# Side-chain replacements in an antibody against ribosomal protein bS20

The target is small ribosomal subunit protein bS20 from Spirochaetales: MAAKGSAEKSQRKSEARRLRNRMAKSRIRTEVRRLLELIEEKNKEKAVEAYRVCQKLLDTAARKNIIHRRTAARKKSRLIAKLKSLDA

Starting antibody Fv, with heavy (HC) and light (LC) chains each numbered sequentially: VH: EVQLVESGGGLVQPGGSLRLSCAASGFTIDDYIIHWVRQAPGKGLEWVASIDTFLDSISYADSVKGRFTISADTSKNTAYLQMNSLRAEDTAVYYCARQTETTDPSSGDIVSRFYWGQGTLVTVSS VL: DIQMTQSPSSLSASVGDRVTITCRASQSISNYLAWYQQKPGKAPKLLIYSASSLQSGVPSRFSGSRSGTDFTLTISSLQPEDFATYYCQQDRGLSPWTFGQGTKVEIK

Co-folded model of the target and the binder:
Amino acid sequence: MAAKGSAEKSQRKSEARRLRNRMAKSRIRTEVRRLLELIEEKNKEKAVEAYRVCQKLLDTAARKNIIHRRTAARKKSRLIAKLKSLDA
Amino acid sequence: EVQLVESGGGLVQPGGSLRLSCAASGFTIDDYIIHWVRQAPGKGLEWVASIDTFLDSISYADSVKGRFTISADTSKNTAYLQMNSLRAEDTAVYYCARQTETTDPSSGDIVSRFYWGQGTLVTVSS
Amino acid sequence: DIQMTQSPSSLSASVGDRVTITCRASQSISNYLAWYQQKPGKAPKLLIYSASSLQSGVPSRFSGSRSGTDFTLTISSLQPEDFATYYCQQDRGLSPWTFGQGTKVEIK
């Protein structure tokens, strides 16, 4: 039977990781929402700036294994397509 | 004008199947977490399943694992709950809910809110 | 998993009364708690989020507070439309999300 202190440390490390990941994901969703609002308002200049924030957050989350790199790439591609719709 | 409209509820025999739909409007479901929450007659609220198409993750309550499947079609902006091997205890109003999360810039805390549909009744009876 | 213990399970009160409902979390959940109102046949309606923040459109007679793992919903002066069932919901556990068992507020 493993020592109780070892199981408790492992649980706390896992819980801290899950909270860190949730906070990173919440920030990404908040900035994506801001970007989508700017796209809806057709404010291209500010939307481009907001996309750069989203890109940085997505890339950082992928590097830290909070999200898979393929997920980050797919989300960036979809957001760029929505941003480019302002040119039409 | 965020809206979630559930459909597909009805009367079904034990062991049967039903598919519920949650049609979303006013937002894109890919940008939020979508939940199914149920309420048996005269009882409290019970979380059933969640889908996060942004992060490619799905979760189920233990009571429905292996019998229910949550999915989404982002092109139709619709989430689904496929319910198989239905039991009497699955009788409930099934709500679809969107989880909205924002990060409070002053505190850094997560602010989370659920937005609910009107519900659809599922009755499992012989 | 985080358990939410809500009390009382029911209460009787008169219009104008001050009503207090409590939820206790089995472990720290910070301010990740919401309060909902539900009337028969209706979806839950959000009243309070983040323990103490009033949702837009909710009357100011509703308030929420936190002391450690104890959370309180207060209705300062009960109105006829406030007779309903109230639920707390914890939002710190990422899955499963858990609700209190509910408190039914009835006319005395």

All structures and outcomes here are computed predictions, and experiments might show something different.

## Step 1: HC I33→V

HC I33 only grazes target R29. Is the binder improved by HC I33→V?

It appears not; predicted binding worsens. Valine rests against R29, but neighbouring contacts shift: HC D31 loses its backbone hydrogen bond to R29, and the salt bridge from HC E101 moves from target R22 to R29. The rearrangement may cost more than it returns.

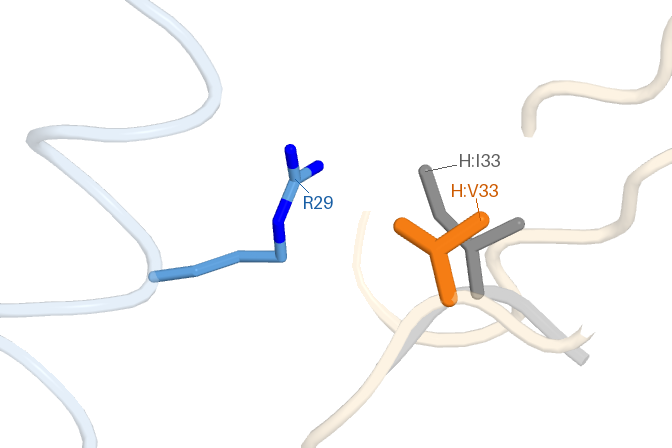
HC I33→V beside target R29, with the old side chain gray, the new one orange and the target blue. Throughout, dashed lines are the polar contacts of just the one model drawn; the discussion ignores those that don't recur across predictions.

## Step 2: HC E101→R

HC E101 forms a salt bridge with target R22 and a backbone hydrogen bond to R33. HC E101→R: keep or toss?

Toss; predicted binding falls sharply, and no reliable pose emerges. Reversing the charge probably turns attraction to these arginines into repulsion.

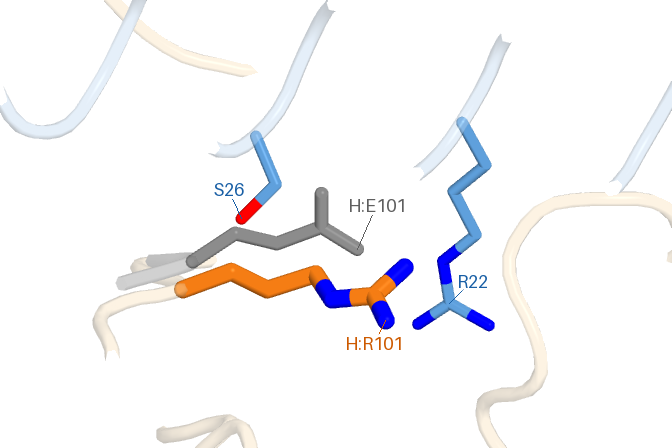
HC E101→R, laid onto the earlier pose, near target R22 and S26.

## Step 3: HC L55→Q

HC L55 lies against target K25 and I67. Before HC L55→Q goes on the order sheet, is it expected to hurt binding?

Yes, badly, and the modelled complex becomes uncertain. A polar amide is probably a poor match for the nonpolar surface formed by isoleucine and the lysine's carbon chain.

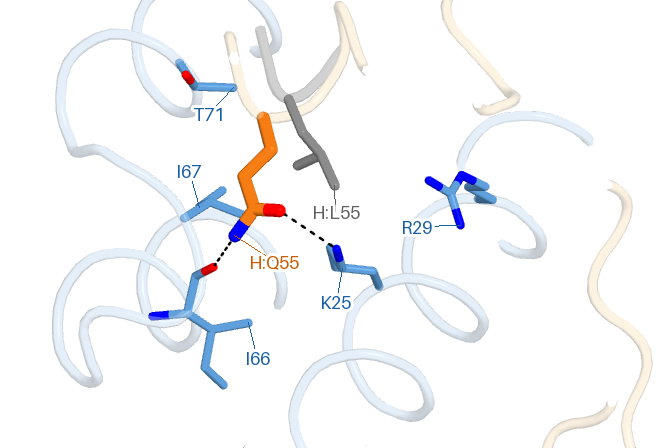
HC L55→Q among target K25, R29, I66, I67 and T71.

## Step 4: HC E101→Y

HC E101 pairs with target R22 and bonds to R33 through its backbone. Does HC E101→Y improve the binder?

It appears not; computed binding is far worse, with no dependable placement on the target. Since neutral tyrosine fails as arginine does, losing the negative charge may be damaging in itself.

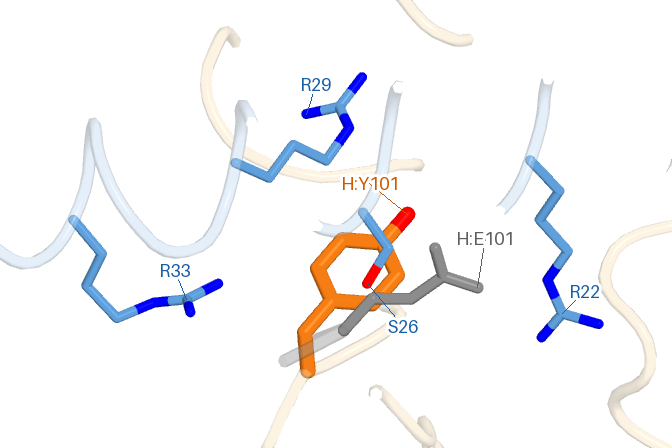
HC E101→Y, laid onto the earlier pose, near target R22, S26, R29 and R33.

## Step 5: HC I110→L

HC I110 nestles against target R22, M23 and S26. Should HC I110→L be kept or tossed?

Tossed; modelled binding weakens. Of those contacts, leucine retains only R22. The two side chains are equal in size, so isoleucine's branching close to the backbone likely fits this helix better.

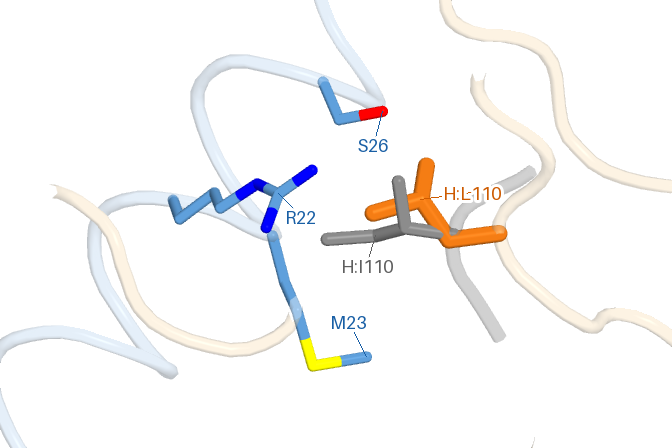
HC I110→L beside target R22, M23 and S26.

## Step 6: HC I33→E and HC L55→E

HC I33 brushes target R29, while HC L55 contacts K25 and I67. Would ordering HC I33→E with HC L55→E hurt binding?

Yes, predicted binding suffers greatly, and the pose is unresolved. Acids apparently do not suit every part of this basic target. Losing the nonpolar contact at HC 55 is a plausible cause, though the two effects cannot be separated.

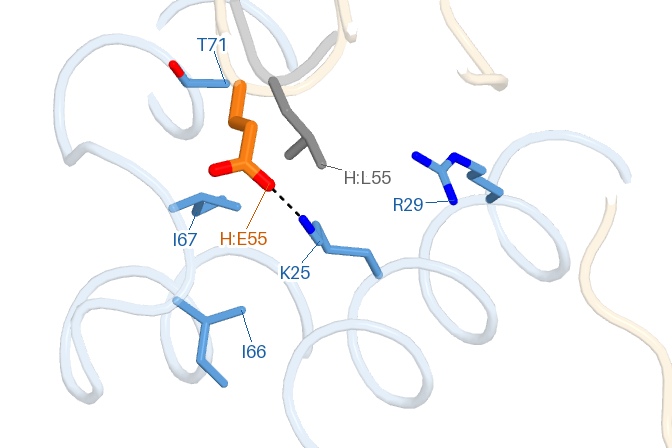
HC L55→E among target K25, R29, I66, I67 and T71.

## Step 7: HC I110→R

HC I110 covers target R22, M23 and S26. Is the binder better with HC I110→R?

It appears not; predicted binding declines, and no trustworthy structure results. A long, positive side chain probably fits poorly beside R22.

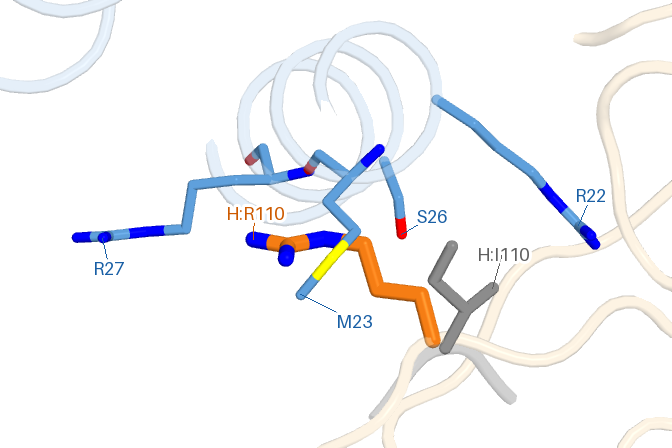
HC I110→R, laid onto the earlier pose, near target R22, M23, S26 and R27.

## Step 8: HC Y32→L

HC Y32 makes only glancing contact with target R29 and R33. HC Y32→L: keep or toss?

Toss; computed binding drops steeply, and the antibody cannot be placed with confidence. Tyrosine's faint contacts do not explain so large a loss.

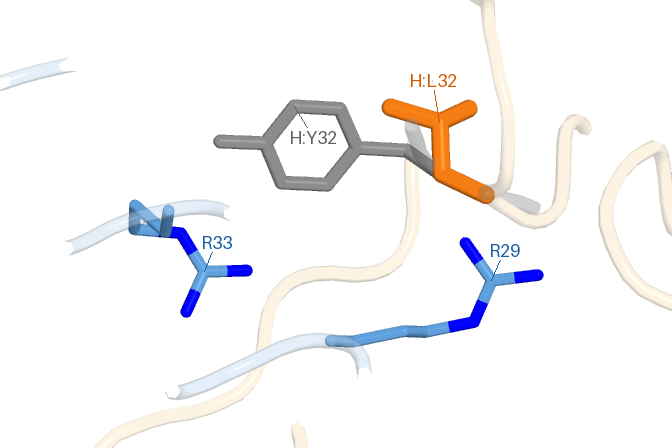
HC Y32→L, laid onto the earlier pose, near target R29 and R33.

## Step 9: HC D52→N and HC I110→A

HC D52 forms a salt bridge with target R29, and HC I110 meets R22, M23 and S26. Before HC D52→N and HC I110→A are ordered together, do they hurt binding?

Yes, the predicted loss is large, and no clear pose remains. Asparagine removes a charge and alanine removes packing surface, so either or both could be responsible. The starting design remains the incumbent.

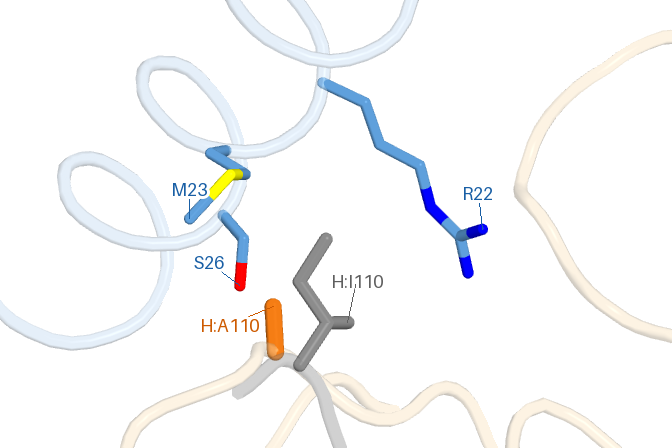
HC I110→A, laid onto the earlier pose, near target R22, M23 and S26.

## Step 10: HC T102→R

HC T102 skims target S26, T30 and R33. Is the binder improved by HC T102→R?

It appears so; predicted binding strengthens, making this the incumbent. Arginine packs against R33 despite their like charges. Elsewhere, LC Q27 meets target Q11 and LC R92 gains a salt bridge with target E15, so the benefit may be partly indirect.

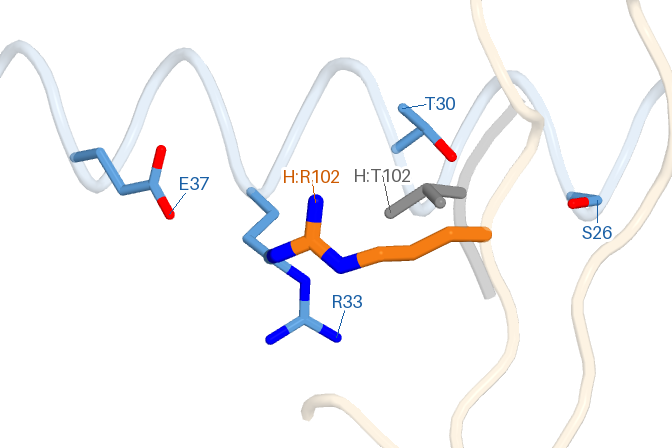
HC T102→R near target S26, T30, R33 and E37.

## Step 11: HC L55→Y

In the incumbent, HC L55 leans on target K25. HC L55→Y: keep or toss?

Keep; modelled binding improves, and this becomes the incumbent. Tyrosine lies against target K25, R29 and I67 and hydrogen-bonds to the K25 backbone. Its broad ring and hydroxyl seem to outweigh the contacts lost between HC D56 and target T71, and between HC I110 and target S26.

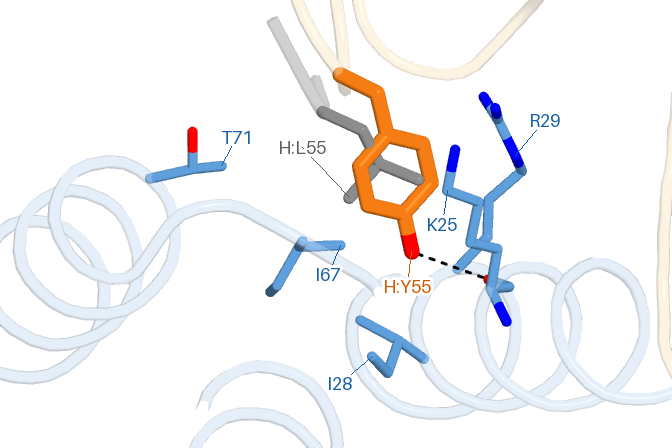
HC L55→Y among target K25, I28, R29, I67 and T71.

## Step 12: LC R92→G

LC R92 sits near the like charge of target R18 and makes a backbone hydrogen bond to R22. Would putting LC R92→G on the order sheet hurt binding?

No, it is predicted to be essentially neutral, and the incumbent stays. Glycine preserves the backbone bond, suggesting that the side chain contributes little overall.

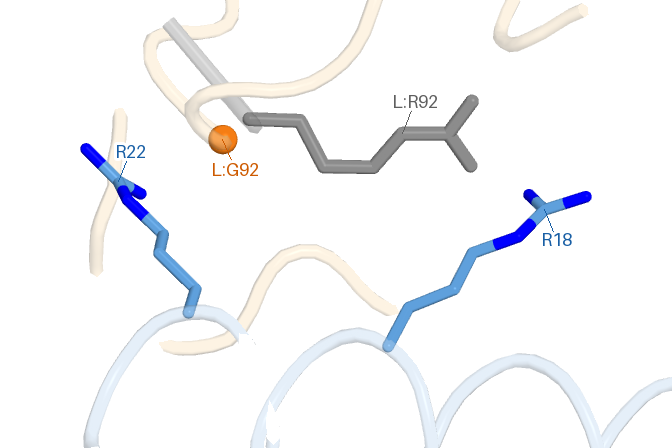
LC R92→G beside target R18 and R22.

## Step 13: LC D91→E

LC D91 holds target R22 through a salt bridge and a backbone hydrogen bond. Does LC D91→E improve the binder?

It appears not; computed binding worsens. The backbone bond survives and HC I110 regains target S26, but the salt bridge disappears. Glutamate's extra carbon probably carries the charge out of position.

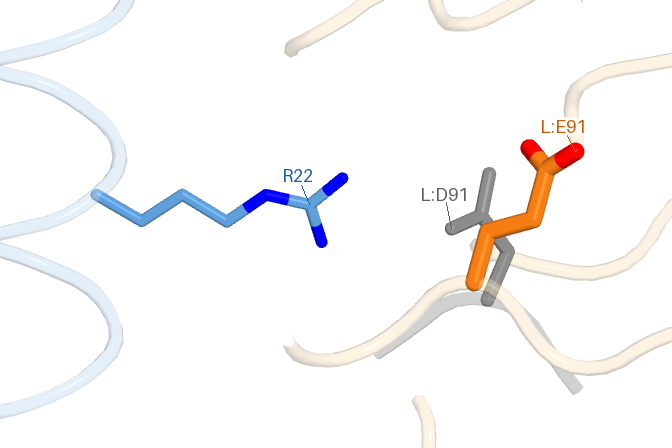
LC D91→E beside target R22.

## Step 14: HC Y32→S and HC T53→V

HC Y32 lightly touches target R29 and R33, while HC T53 has no lasting target contact. HC Y32→S with HC T53→V: keep or toss?

Keep; predicted binding improves, and both join the incumbent. Serine only grazes R29, and valine makes no consistent contact. HC E101 regains its backbone bond to target R33 and LC R92 is no longer close to target R18, though HC D56 loses its salt bridge with target R74. The loops may settle differently, but neither replacement can be credited alone.

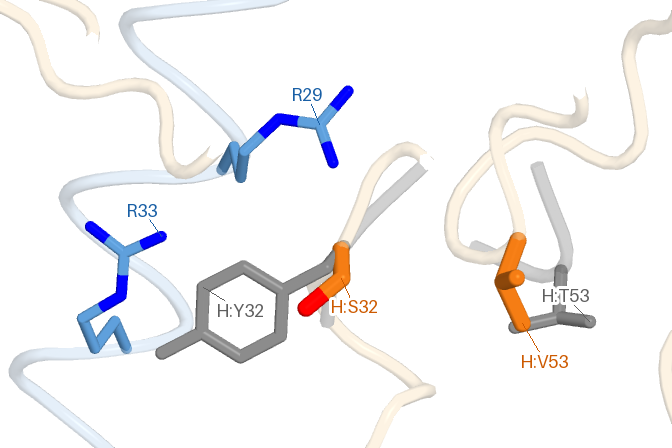
HC Y32→S and HC T53→V with target R29 and R33.

## Step 15: HC Y55→L

HC Y55 now contacts target K25, R29, I67 and K75 and bonds to the K25 backbone. Before HC Y55→L is ordered, does it hurt binding?

Yes, modelled binding suffers heavily, so tyrosine stays. Leucine reaches only K25 and I67 and loses the hydrogen bond. Contacts recovered by HC D56 and HC I110 do not compensate, which supports a direct role for tyrosine's ring and hydroxyl.

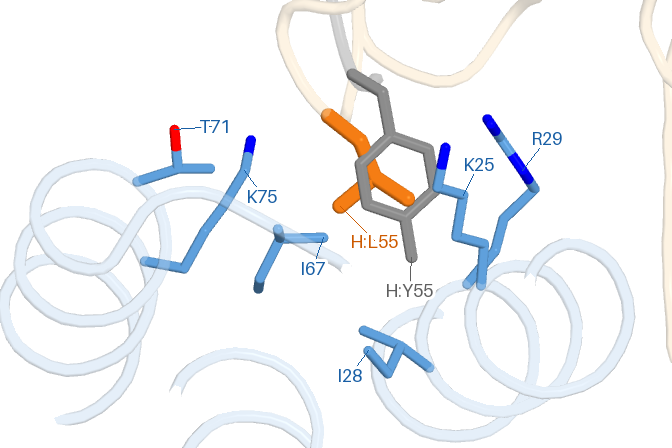
HC Y55→L among target K25, I28, R29, I67, T71 and K75.

## Step 16: LC Y32→F

LC Y32 rests on target L19. Is the binder better with LC Y32→F?

It appears not; predicted binding hardly changes, and the incumbent stands. Phenylalanine keeps L19 and adds target R22, while some contacts shift elsewhere. The ring seems sufficient here without the hydroxyl.

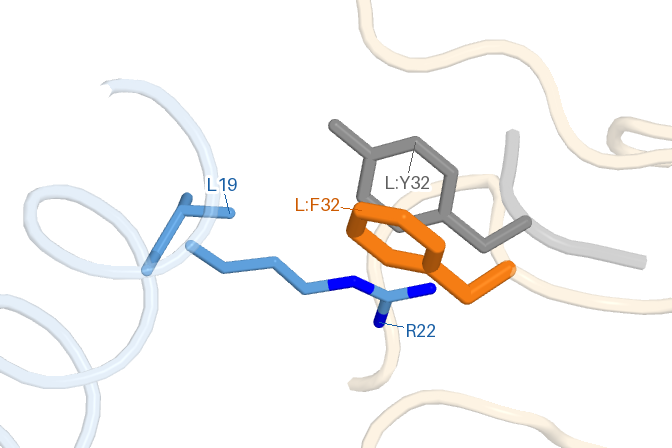
LC Y32→F beside target L19 and R22.

## Step 17: HC D31→E and HC I33→V

HC D31 forms salt bridges with target R29 and R33 and a backbone hydrogen bond to R29. Both it and HC I33 press against R29. HC D31→E with HC I33→V: keep or toss?

Toss; computed binding weakens. Glutamate retains only the backbone bond, and valine scarcely reaches R29. The lost salt bridges may matter, but valine is also unfavorable alone in step 1, so the blame cannot be assigned to glutamate.

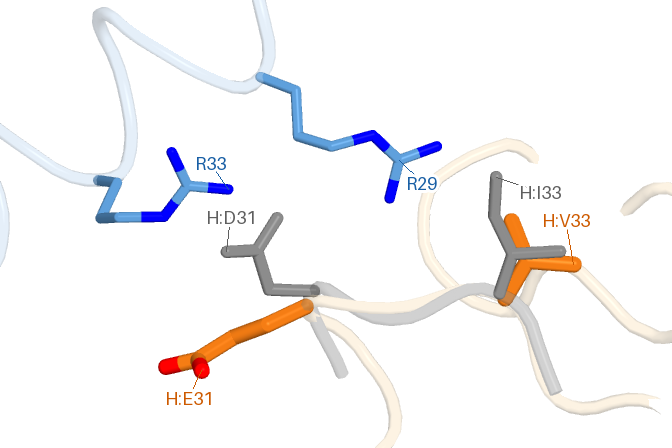
HC D31→E and HC I33→V near target R29 and R33.

## Step 18: HC R102→T

HC R102 lies against the similarly charged target R33. Would ordering HC R102→T hurt binding?

No, the prediction is essentially neutral, and the incumbent keeps arginine. Threonine hydrogen-bonds to R33, while target S26 regains contact with HC I110 and loses a bond to the HC T103 backbone. Arginine's earlier advantage apparently depends on the surrounding design.

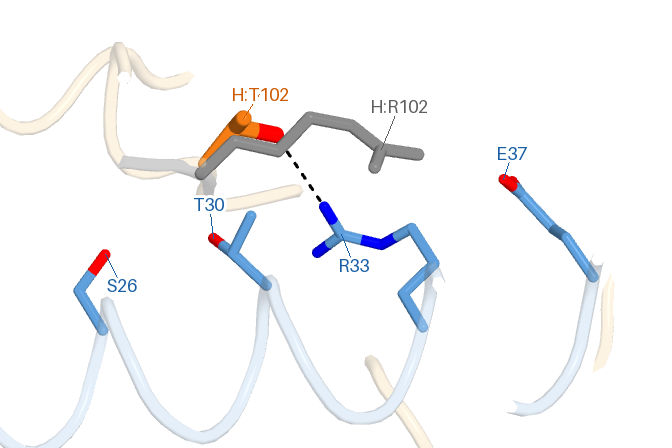
HC R102→T near target S26, T30, R33 and E37.

## What does this target want from a binder?

The best design comes from step 14. It carries HC Y32→S, T53→V, L55→Y and T102→R, and is predicted to bind far better than the start, with a confidently modelled interface.

Final design: VH: EVQLVESGGGLVQPGGSLRLSCAASGFTIDDSIIHWVRQAPGKGLEWVASIDVFYDSISYADSVKGRFTISADTSKNTAYLQMNSLRAEDTAVYYCARQTERTDPSSGDIVSRFYWGQGTLVTVSS VL: DIQMTQSPSSLSASVGDRVTITCRASQSISNYLAWYQQKPGKAPKLLIYSASSLQSGVPSRFSGSRSGTDFTLTISSLQPEDFATYYCQQDRGLSPWTFGQGTKVEIK

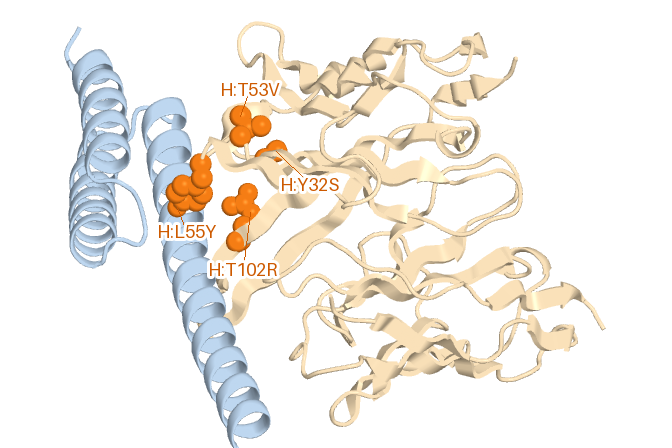
The final complex, with the target pale blue, the binder pale orange and the side chains that differ from the start as orange spheres.

The predictions favor precisely placed acids facing the target's helical arginines: HC E101 and LC D91 for R22, HC D52 for R29, and HC D31 for both R29 and R33. Around these, they favor tyrosine at HC 55, which combines broad packing with a bond to the target backbone, and isoleucine at HC 33 and HC 110. HC F54 and LC L94 add packing and HC T103 adds hydrogen bonds, though none of these three is varied.

There is latitude elsewhere: LC 32 accepts tyrosine or phenylalanine, LC 92 arginine or glycine, and HC 102 arginine or threonine in the final setting. The predictions argue against giving up the acid at HC 101, lengthening the one at LC 91, putting a flexible polar side chain at HC 55, reshaping either isoleucine, or placing leucine at HC 32.